Researcher: The target is a tetratricopeptide repeat protein from Succinimonas: MLEQTYLEKDELQKLVDIAFAGCSKGRVPEARTVFAKILEAVPGYTPAKVGLAFTHVVVDDFPPADEMLTDLLGEDPDNDDARGFLVLSKFLQKDGDAVDALMGEFRDHDSAGYRLASSLNDVTR

The starting minibinder is: MLAEIAKIDYNEVLGDKYGYVEVDPKKTDKENLKMILDLFAKRLSRAGVYGAILDFAKDKKLN

Modelled complex:
């Protein structure tokens, strides 16, 4: 399955980074295509699963985003990227109790997910 | 591999912030994708990606 991408590991990571950046600028169909096609080739590629959830968050489609991110945390409770984006989703839903609970679950305060979530928590407290 | 991904116009996706990339019409879509990935590896850091996500969130909260 991994051989089906024909991209090196670092090329795949960069493609995901581009898709996240594009998604944050509203290029949702393009970003979603990137994440979905990666998952067709590498079904367990977690960064693309997080990215696909983010495409839902950007258009205020919170229920499927939250379900996807929660499932990822059920599979790996140390997935700080999934937790960080779930904080983003709850933050945009104005669910302060959920944000506070998720912030308390981070174990690695050097992770990128923690840093994203912490920065969000500071914006409108 | 991913023929659909290779056809995406990444200048449209990223806009002018990260520089325009001129694709080579003499190359295949896959060859152009690899060139695009090499160029953006230099222009877009992981910190920059998370910064863009944070900026999105700030703008959306205010609106």
């Amino acid at each position: 399955m991994l051989e089906q991408t024909y991209l090196e590991k670092d090329e795949l990571q960069k493609l995901v980074d581009i898709a996240f950046a594009g998604c944050s600028k509203g290029r949702v169909p393009e970003a979603r295509t990137v994440f979905a096609k990666i998952l067709e080739a590498v079904p367990g590629y977690t960064p693309a699963k997080v990215g696909l959830a983010f495409t839902h968050v950007v258009v205020d489609d919170f229920p499927p985003a939250d379900e996807m991110l929660t499932d990822l945390l059920g599979e790996d409770p140390d997935n700080d990227d999934a937790r960080g984006f779930l904080v983003l989703s709850k933050f945009l839903q104005k669910d302060g109790d959920a944000v506070d609970a998720l912030m308390g679950e981070f174990r690695d305060h050097d992770s990128a997910g923690y840093r994203l979530a912490s920065s969000l928590n500071d914006v409108t407290r | 591999m991913l023929a659909e991904i290779a056809k995406i116009d990444y200048n449209e996706v990223l806009g002018d912030k990260y520089g325009y990339v001129e694709v080579d019409p003499k190359k295949t879509d896959k060859e152009n994708l690899k060139m695009i990935l090499d160029l953006f590896a230099k222009r877009l850091s992981r910190a920059g990606v998370y910064g863009a996500i944070l900026d999105f969130a700030k703008d959306k909260k205010l609106n």

Modeller: Every structure and binding outcome here is predicted, and none is measured.

Researcher: How does binding respond to glycine in place of the binder's Glu12, with leucine in place of Phe40?

Modeller: It is predicted to suffer, so the starting design remains the baseline. Glu12 forms a salt bridge and backbone hydrogen bond with target Arg27, and glycine loses both. Leu40 still meets target Ile18. Either edit could be responsible.

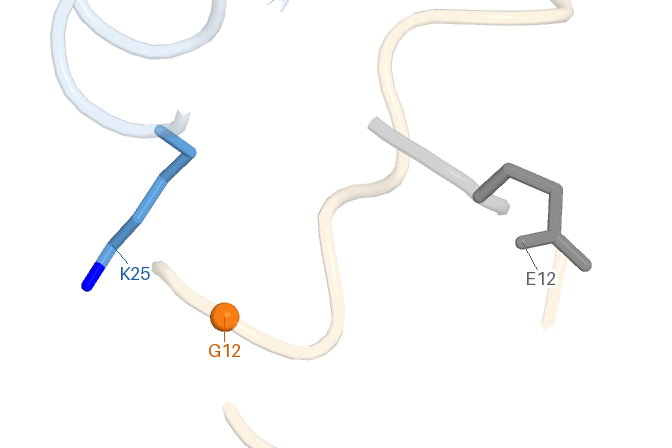
Glycine in place of Glu12 near target Lys25, with the old binder overlaid on the new pose; old side chains are gray, new ones orange and target residues blue. In every panel, a dashed line is a polar contact in that particular model; the description keeps to bonds found in a majority of the models.

Researcher: Does tyrosine in place of Leu14 improve complementarity?

Modeller: No, predicted binding worsens. Tyrosine keeps leucine's contacts with target Ile18 and Ala21, reaches Gly22 and hydrogen-bonds to Ile18's backbone. But binder Tyr10 leaves target Leu15, so the larger ring may displace its neighbours.

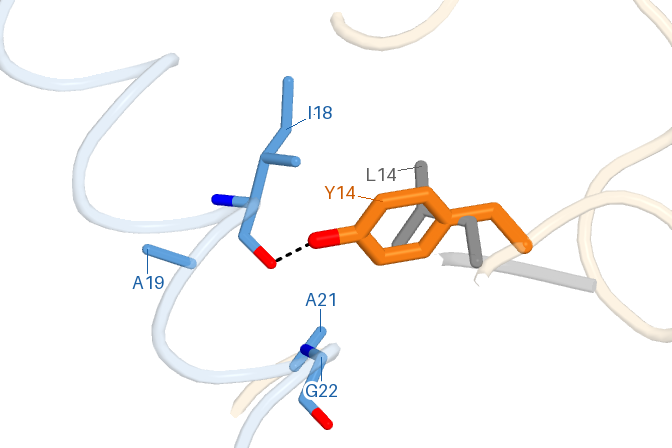
Tyrosine in place of Leu14, with target Ile18, Ala19, Ala21 and Gly22.

Researcher: Is a variant with asparagine in place of Glu4 and valine in place of Ile5 the better binder?

Modeller: No, it is predicted comparable, and the baseline stands. Asn4 touches target Lys37 without the old salt bridge, while Val5 keeps target Leu15 and Lys37 and adds Val34. That salt bridge seems dispensable here.

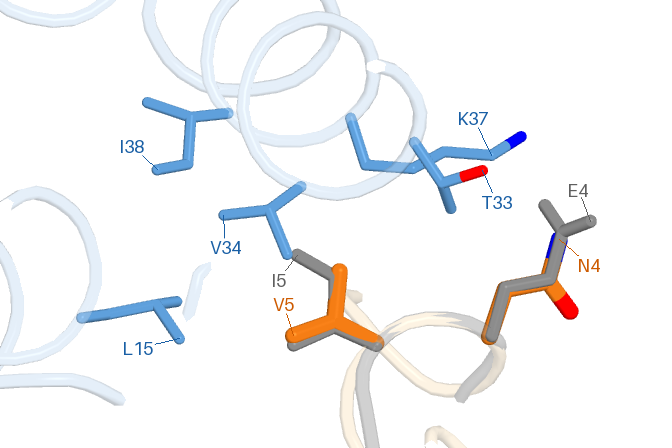
Asparagine and valine in place of Glu4 and Ile5, with target Leu15, Thr33, Val34 and Lys37.

Researcher: Are phenylalanine in place of Ala41 and alanine in place of Leu44 beneficial, detrimental or neutral?

Modeller: Strongly detrimental in prediction, with no reliable placement of the binder. Ala41 lies against target Lys14, where a ring may not fit, and Leu44 covers target Ile18 and Ala21, which alanine might leave exposed.

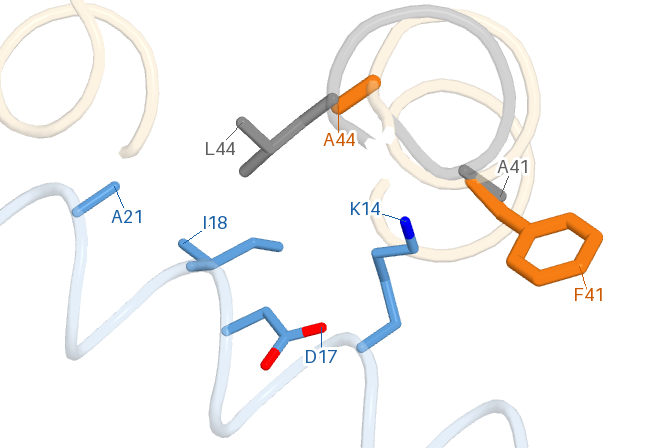
Phenylalanine and alanine in place of Ala41 and Leu44, with target Lys14, Asp17, Ile18 and Ala21.

Researcher: What is the effect of aspartate in place of Val13 and histidine in place of Lys61?

Modeller: Predicted binding suffers. Val13 rests against target Glu30, whereas aspartate, possibly repelled, finds no lasting partner. His61 keeps target Phe91 and adds Lys94. The edits' effects cannot be separated.

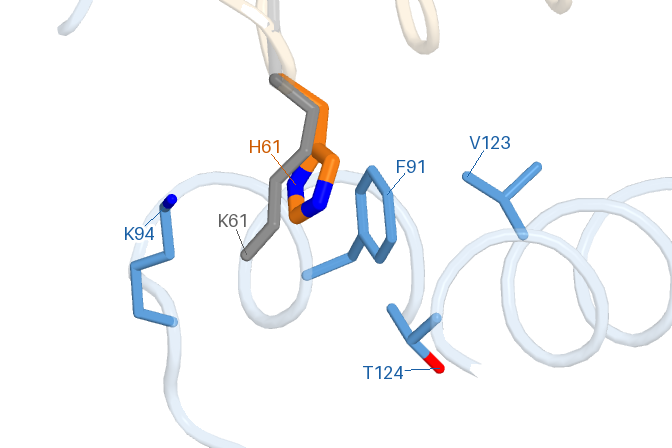
Histidine in place of Lys61, with target Phe91, Lys94, Val123 and Thr124.

Researcher: Does glutamate in place of Tyr10 give a better fit?

Modeller: No, predicted binding is far worse, and the binder's position becomes uncertain. Tyr10 leans on target Leu15, and a charge probably suits that hydrophobic spot poorly.

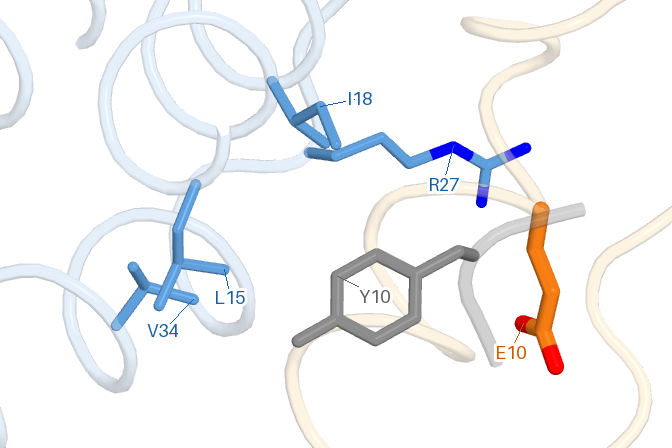
Glutamate in place of Tyr10, overlaid on the earlier pose, with target Leu15, Ile18, Arg27 and Val34.

Researcher: Do valine in place of Ile8 and serine in place of Lys60 make a better binder?

Modeller: No, it is predicted far worse, with no dependable pose. Ile8 contacts target Thr33 and Val34. Lys60 pairs with target Asp60, hydrogen-bonds to Val58's backbone and lies along Leu92. Short, uncharged serine probably cannot do all that, though valine may share the blame.

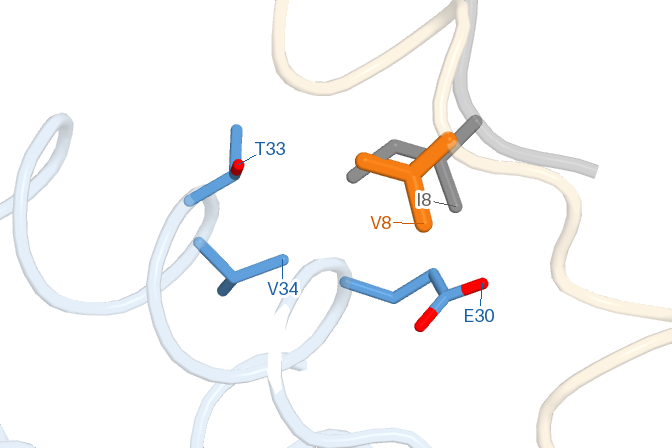
Valine in place of Ile8, with target Glu30, Thr33 and Val34.

Researcher: Which label fits methionine in place of Leu37?

Modeller: Neutral, as predicted, so the baseline holds. Methionine keeps leucine's contacts with target Glu11, Lys14 and Leu15 and adds Leu7. Either flexible or branched hydrophobic bulk seems acceptable.

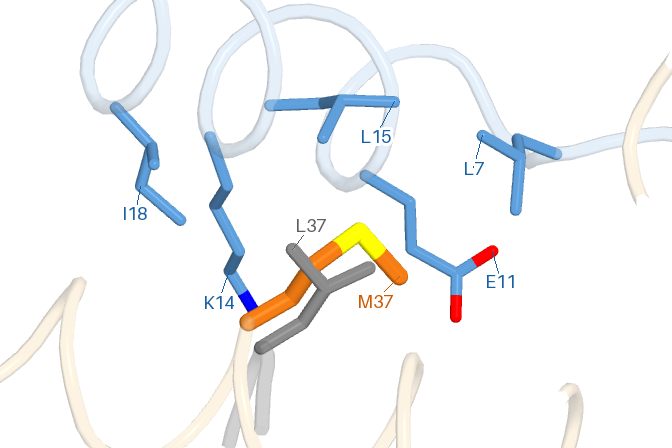
Methionine in place of Leu37, with target Leu7, Glu11, Lys14, Leu15 and Ile18.

Researcher: What does valine in place of Ile53 do to binding?

Modeller: Predicted binding is essentially unaltered. Valine meets the same target residues, Phe54, Phe85 and Leu116, so this hydrophobic patch apparently tolerates a slightly smaller side chain.

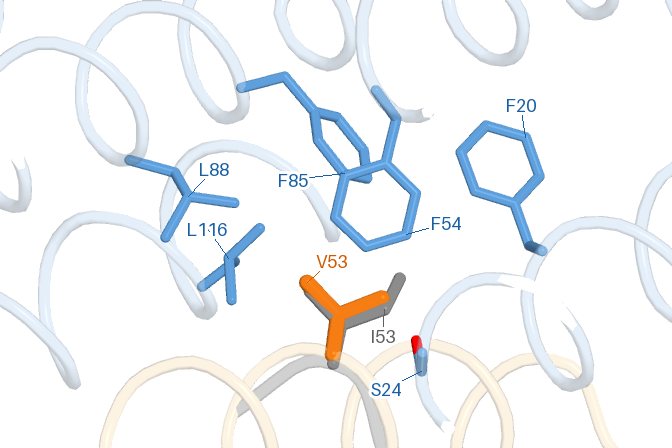
Valine in place of Ile53, with target Phe54, Phe85, Leu88 and Leu116.

Researcher: Does tyrosine in place of Arg43 improve the interface?

Modeller: No, predicted binding is about the same. Neither side chain engages the target consistently, which probably explains the indifference.

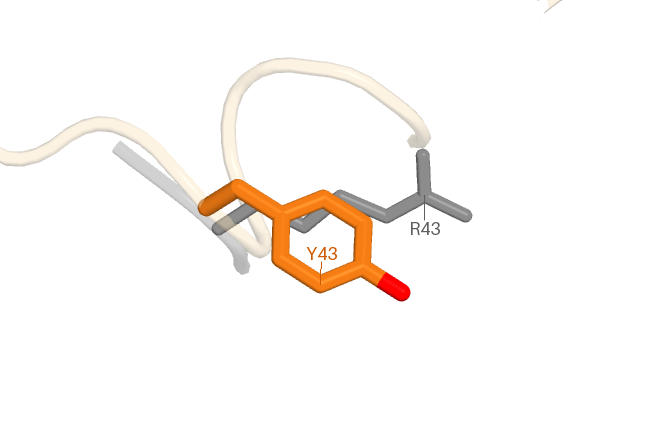
Tyrosine in place of Arg43, with no target residue close enough to draw.

Researcher: Is the variant with valine in place of Glu4 and asparagine in place of Phe40 better?

Modeller: No, it is predicted worse. Val4 gives up the salt bridge to target Lys37 and only grazes Glu30. Asn40 still meets target Ile18, but offers a polar group to a hydrophobic one. Both variants lacking Phe40 fare worse, though neither isolates it.

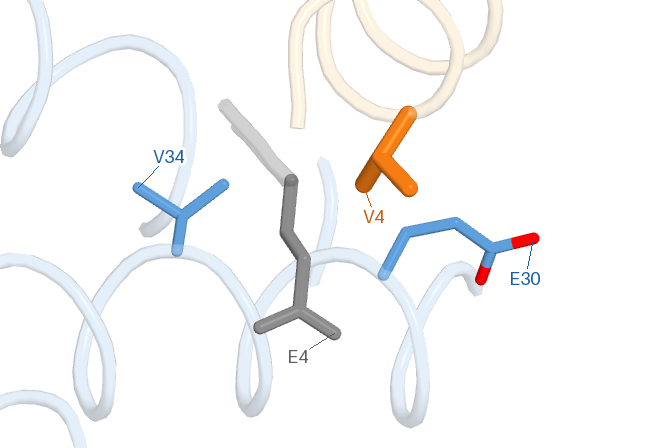
Valine in place of Glu4, old binder overlaid on the new pose, with target Glu30 and Val34.

Researcher: How would you label threonine in place of Val13?

Modeller: Detrimental, by prediction. Threonine loses valine's contact with target Glu30, and binder Ile5 and Tyr10 lose target Lys37 and Leu15 respectively. Aspartate showed the same pattern, suggesting that polarity here unsettles the first helix.

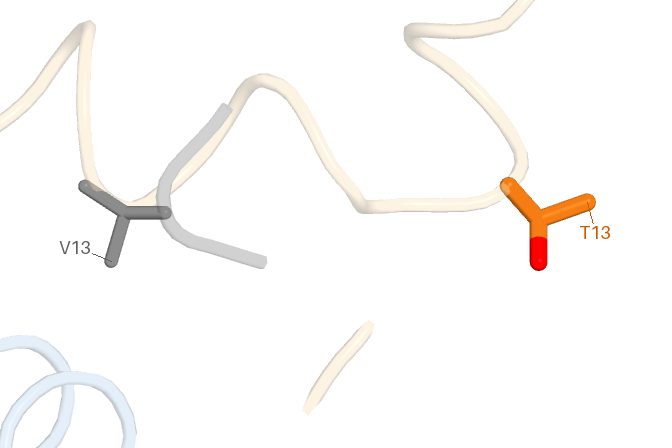
Threonine in place of Val13, old binder overlaid on the new pose, with no target residue close enough to draw.

Researcher: And the effect of isoleucine in place of Leu44?

Modeller: Predicted binding hardly changes. Leucine sits against target Ile18 and Ala21, while isoleucine merely brushes Lys14 and Ile18. Close contact here seems unnecessary.

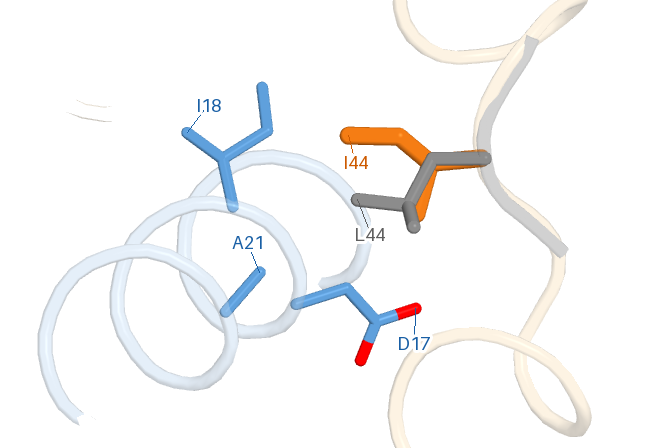
Isoleucine in place of Leu44, with target Asp17, Ile18 and Ala21.

Researcher: Does valine in place of Ile8, alone, improve complementarity?

Modeller: No, predicted binding worsens. Valine trades target Thr33 and Val34 for Glu30, perhaps through shorter reach. The drop is smaller than when serine also replaces Lys60, suggesting that serine adds its own cost.

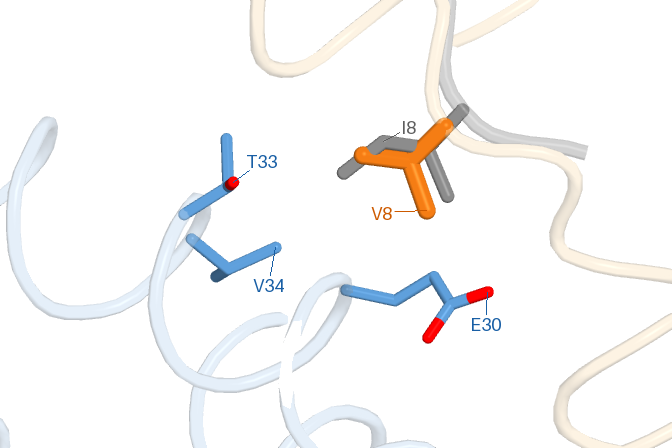
Valine in place of Ile8, with target Glu30, Thr33 and Val34.

Researcher: Do leucine in place of Met1 and valine in place of Leu54 yield a better binder?

Modeller: No, it is predicted worse, and the starting design is still the baseline. Position 1 only skims the target either way. Leu54 spans target Ser119 and Leu120, while valine reaches only Ser119, a plausible but unisolated cause.

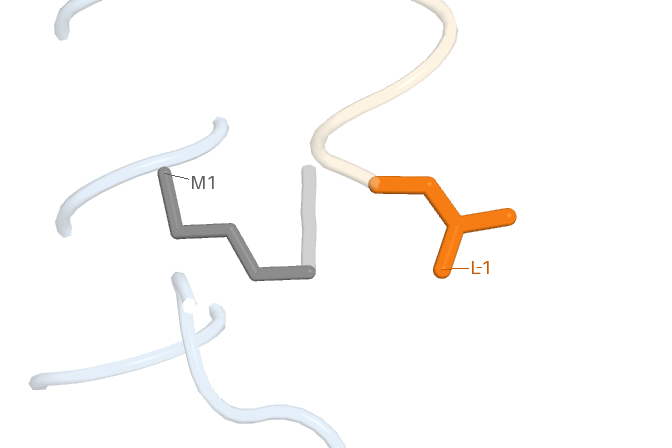
Leucine in place of Met1, old binder overlaid on the new pose, with no target residue close enough to draw.

Researcher: Which label suits leucine in place of Ala52 with arginine in place of Lys60?

Modeller: Beneficial, in prediction, and both edits enter the baseline. Alanine scarcely reaches target Ser24, whereas leucine settles against Ala21 and Lys25. Arginine preserves lysine's interactions with target Val58, Asp60 and Leu92. Leucine may fill spare room, but either edit could contribute.

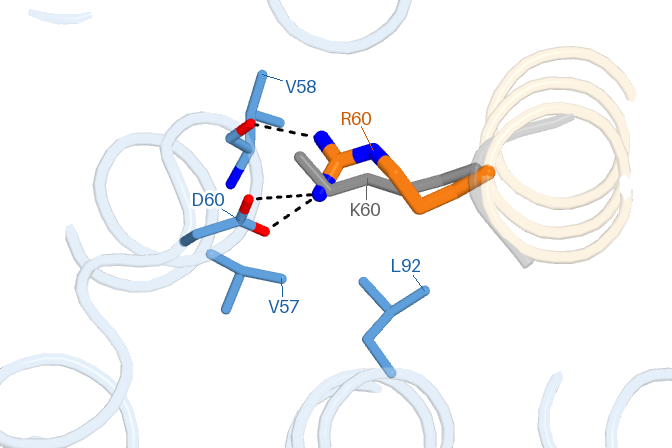
Arginine in place of Lys60, with target Val57, Val58, Asp60 and Leu92.

Researcher: How does glutamate in place of Ile8 affect binding?

Modeller: Predicted binding improves greatly, and the edit is kept. In this baseline Ile8 touches target Glu30 and Thr33. Glutamate instead forms a salt bridge with target Arg27, despite Glu30's like charge nearby, and binder Leu2 now meets target Val34 and Lys37. The gain probably reflects both the charge pair, which valine cannot offer, and a reseated first helix.

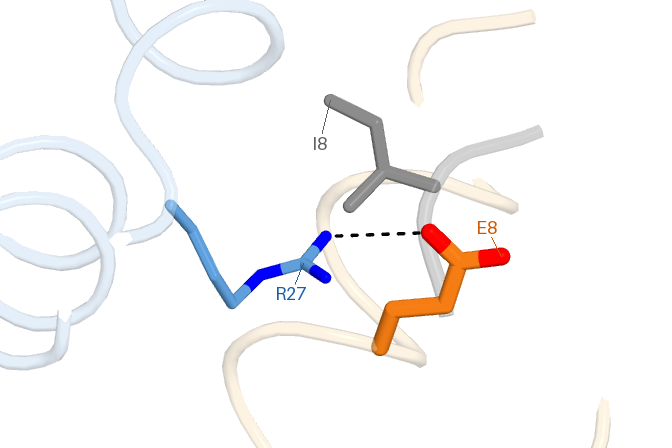
Glutamate in place of Ile8, old binder overlaid on the new pose, with target Arg27.

Researcher: Which design is best overall?

Modeller: The one carrying Glu8, Leu52 and Arg60, predicted to bind far better than the start: MLAEIAKEDYNEVLGDKYGYVEVDPKKTDKENLKMILDLFAKRLSRAGVYGLILDFAKDRKLN

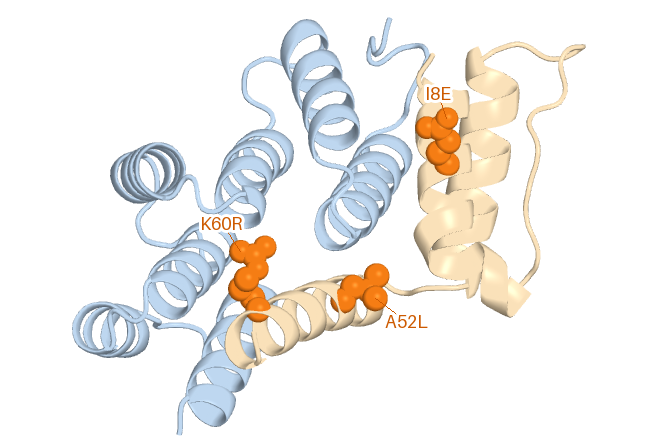
The final complex, target pale blue and binder pale orange, with side chains that differ from the start as orange spheres.

Researcher: What does this target want from a binder?

Modeller: The predictions favor hydrophobic contacts flanked by charge pairs. Binder Tyr50, Ile53, Leu54 and Phe56 cover the target's Phe54, Phe85, Leu92, Leu116 and Leu120, while Leu37, Phe40 and Leu52 cover its Leu15, Ile18 and Ala21. An acid at binder position 8 suits target Arg27, and a long basic side chain at 60 suits target Asp60. Conservative hydrophobic swaps are tolerated at binder positions 37, 44 and 53.

In the starting design, the predictions disfavor glutamate at 10, polar residues at 13, tyrosine at 14 and valine at 8. On weaker evidence from paired edits, they also argue against bulk at 41 and against shrinking 12, 40, 44, 54 or 60.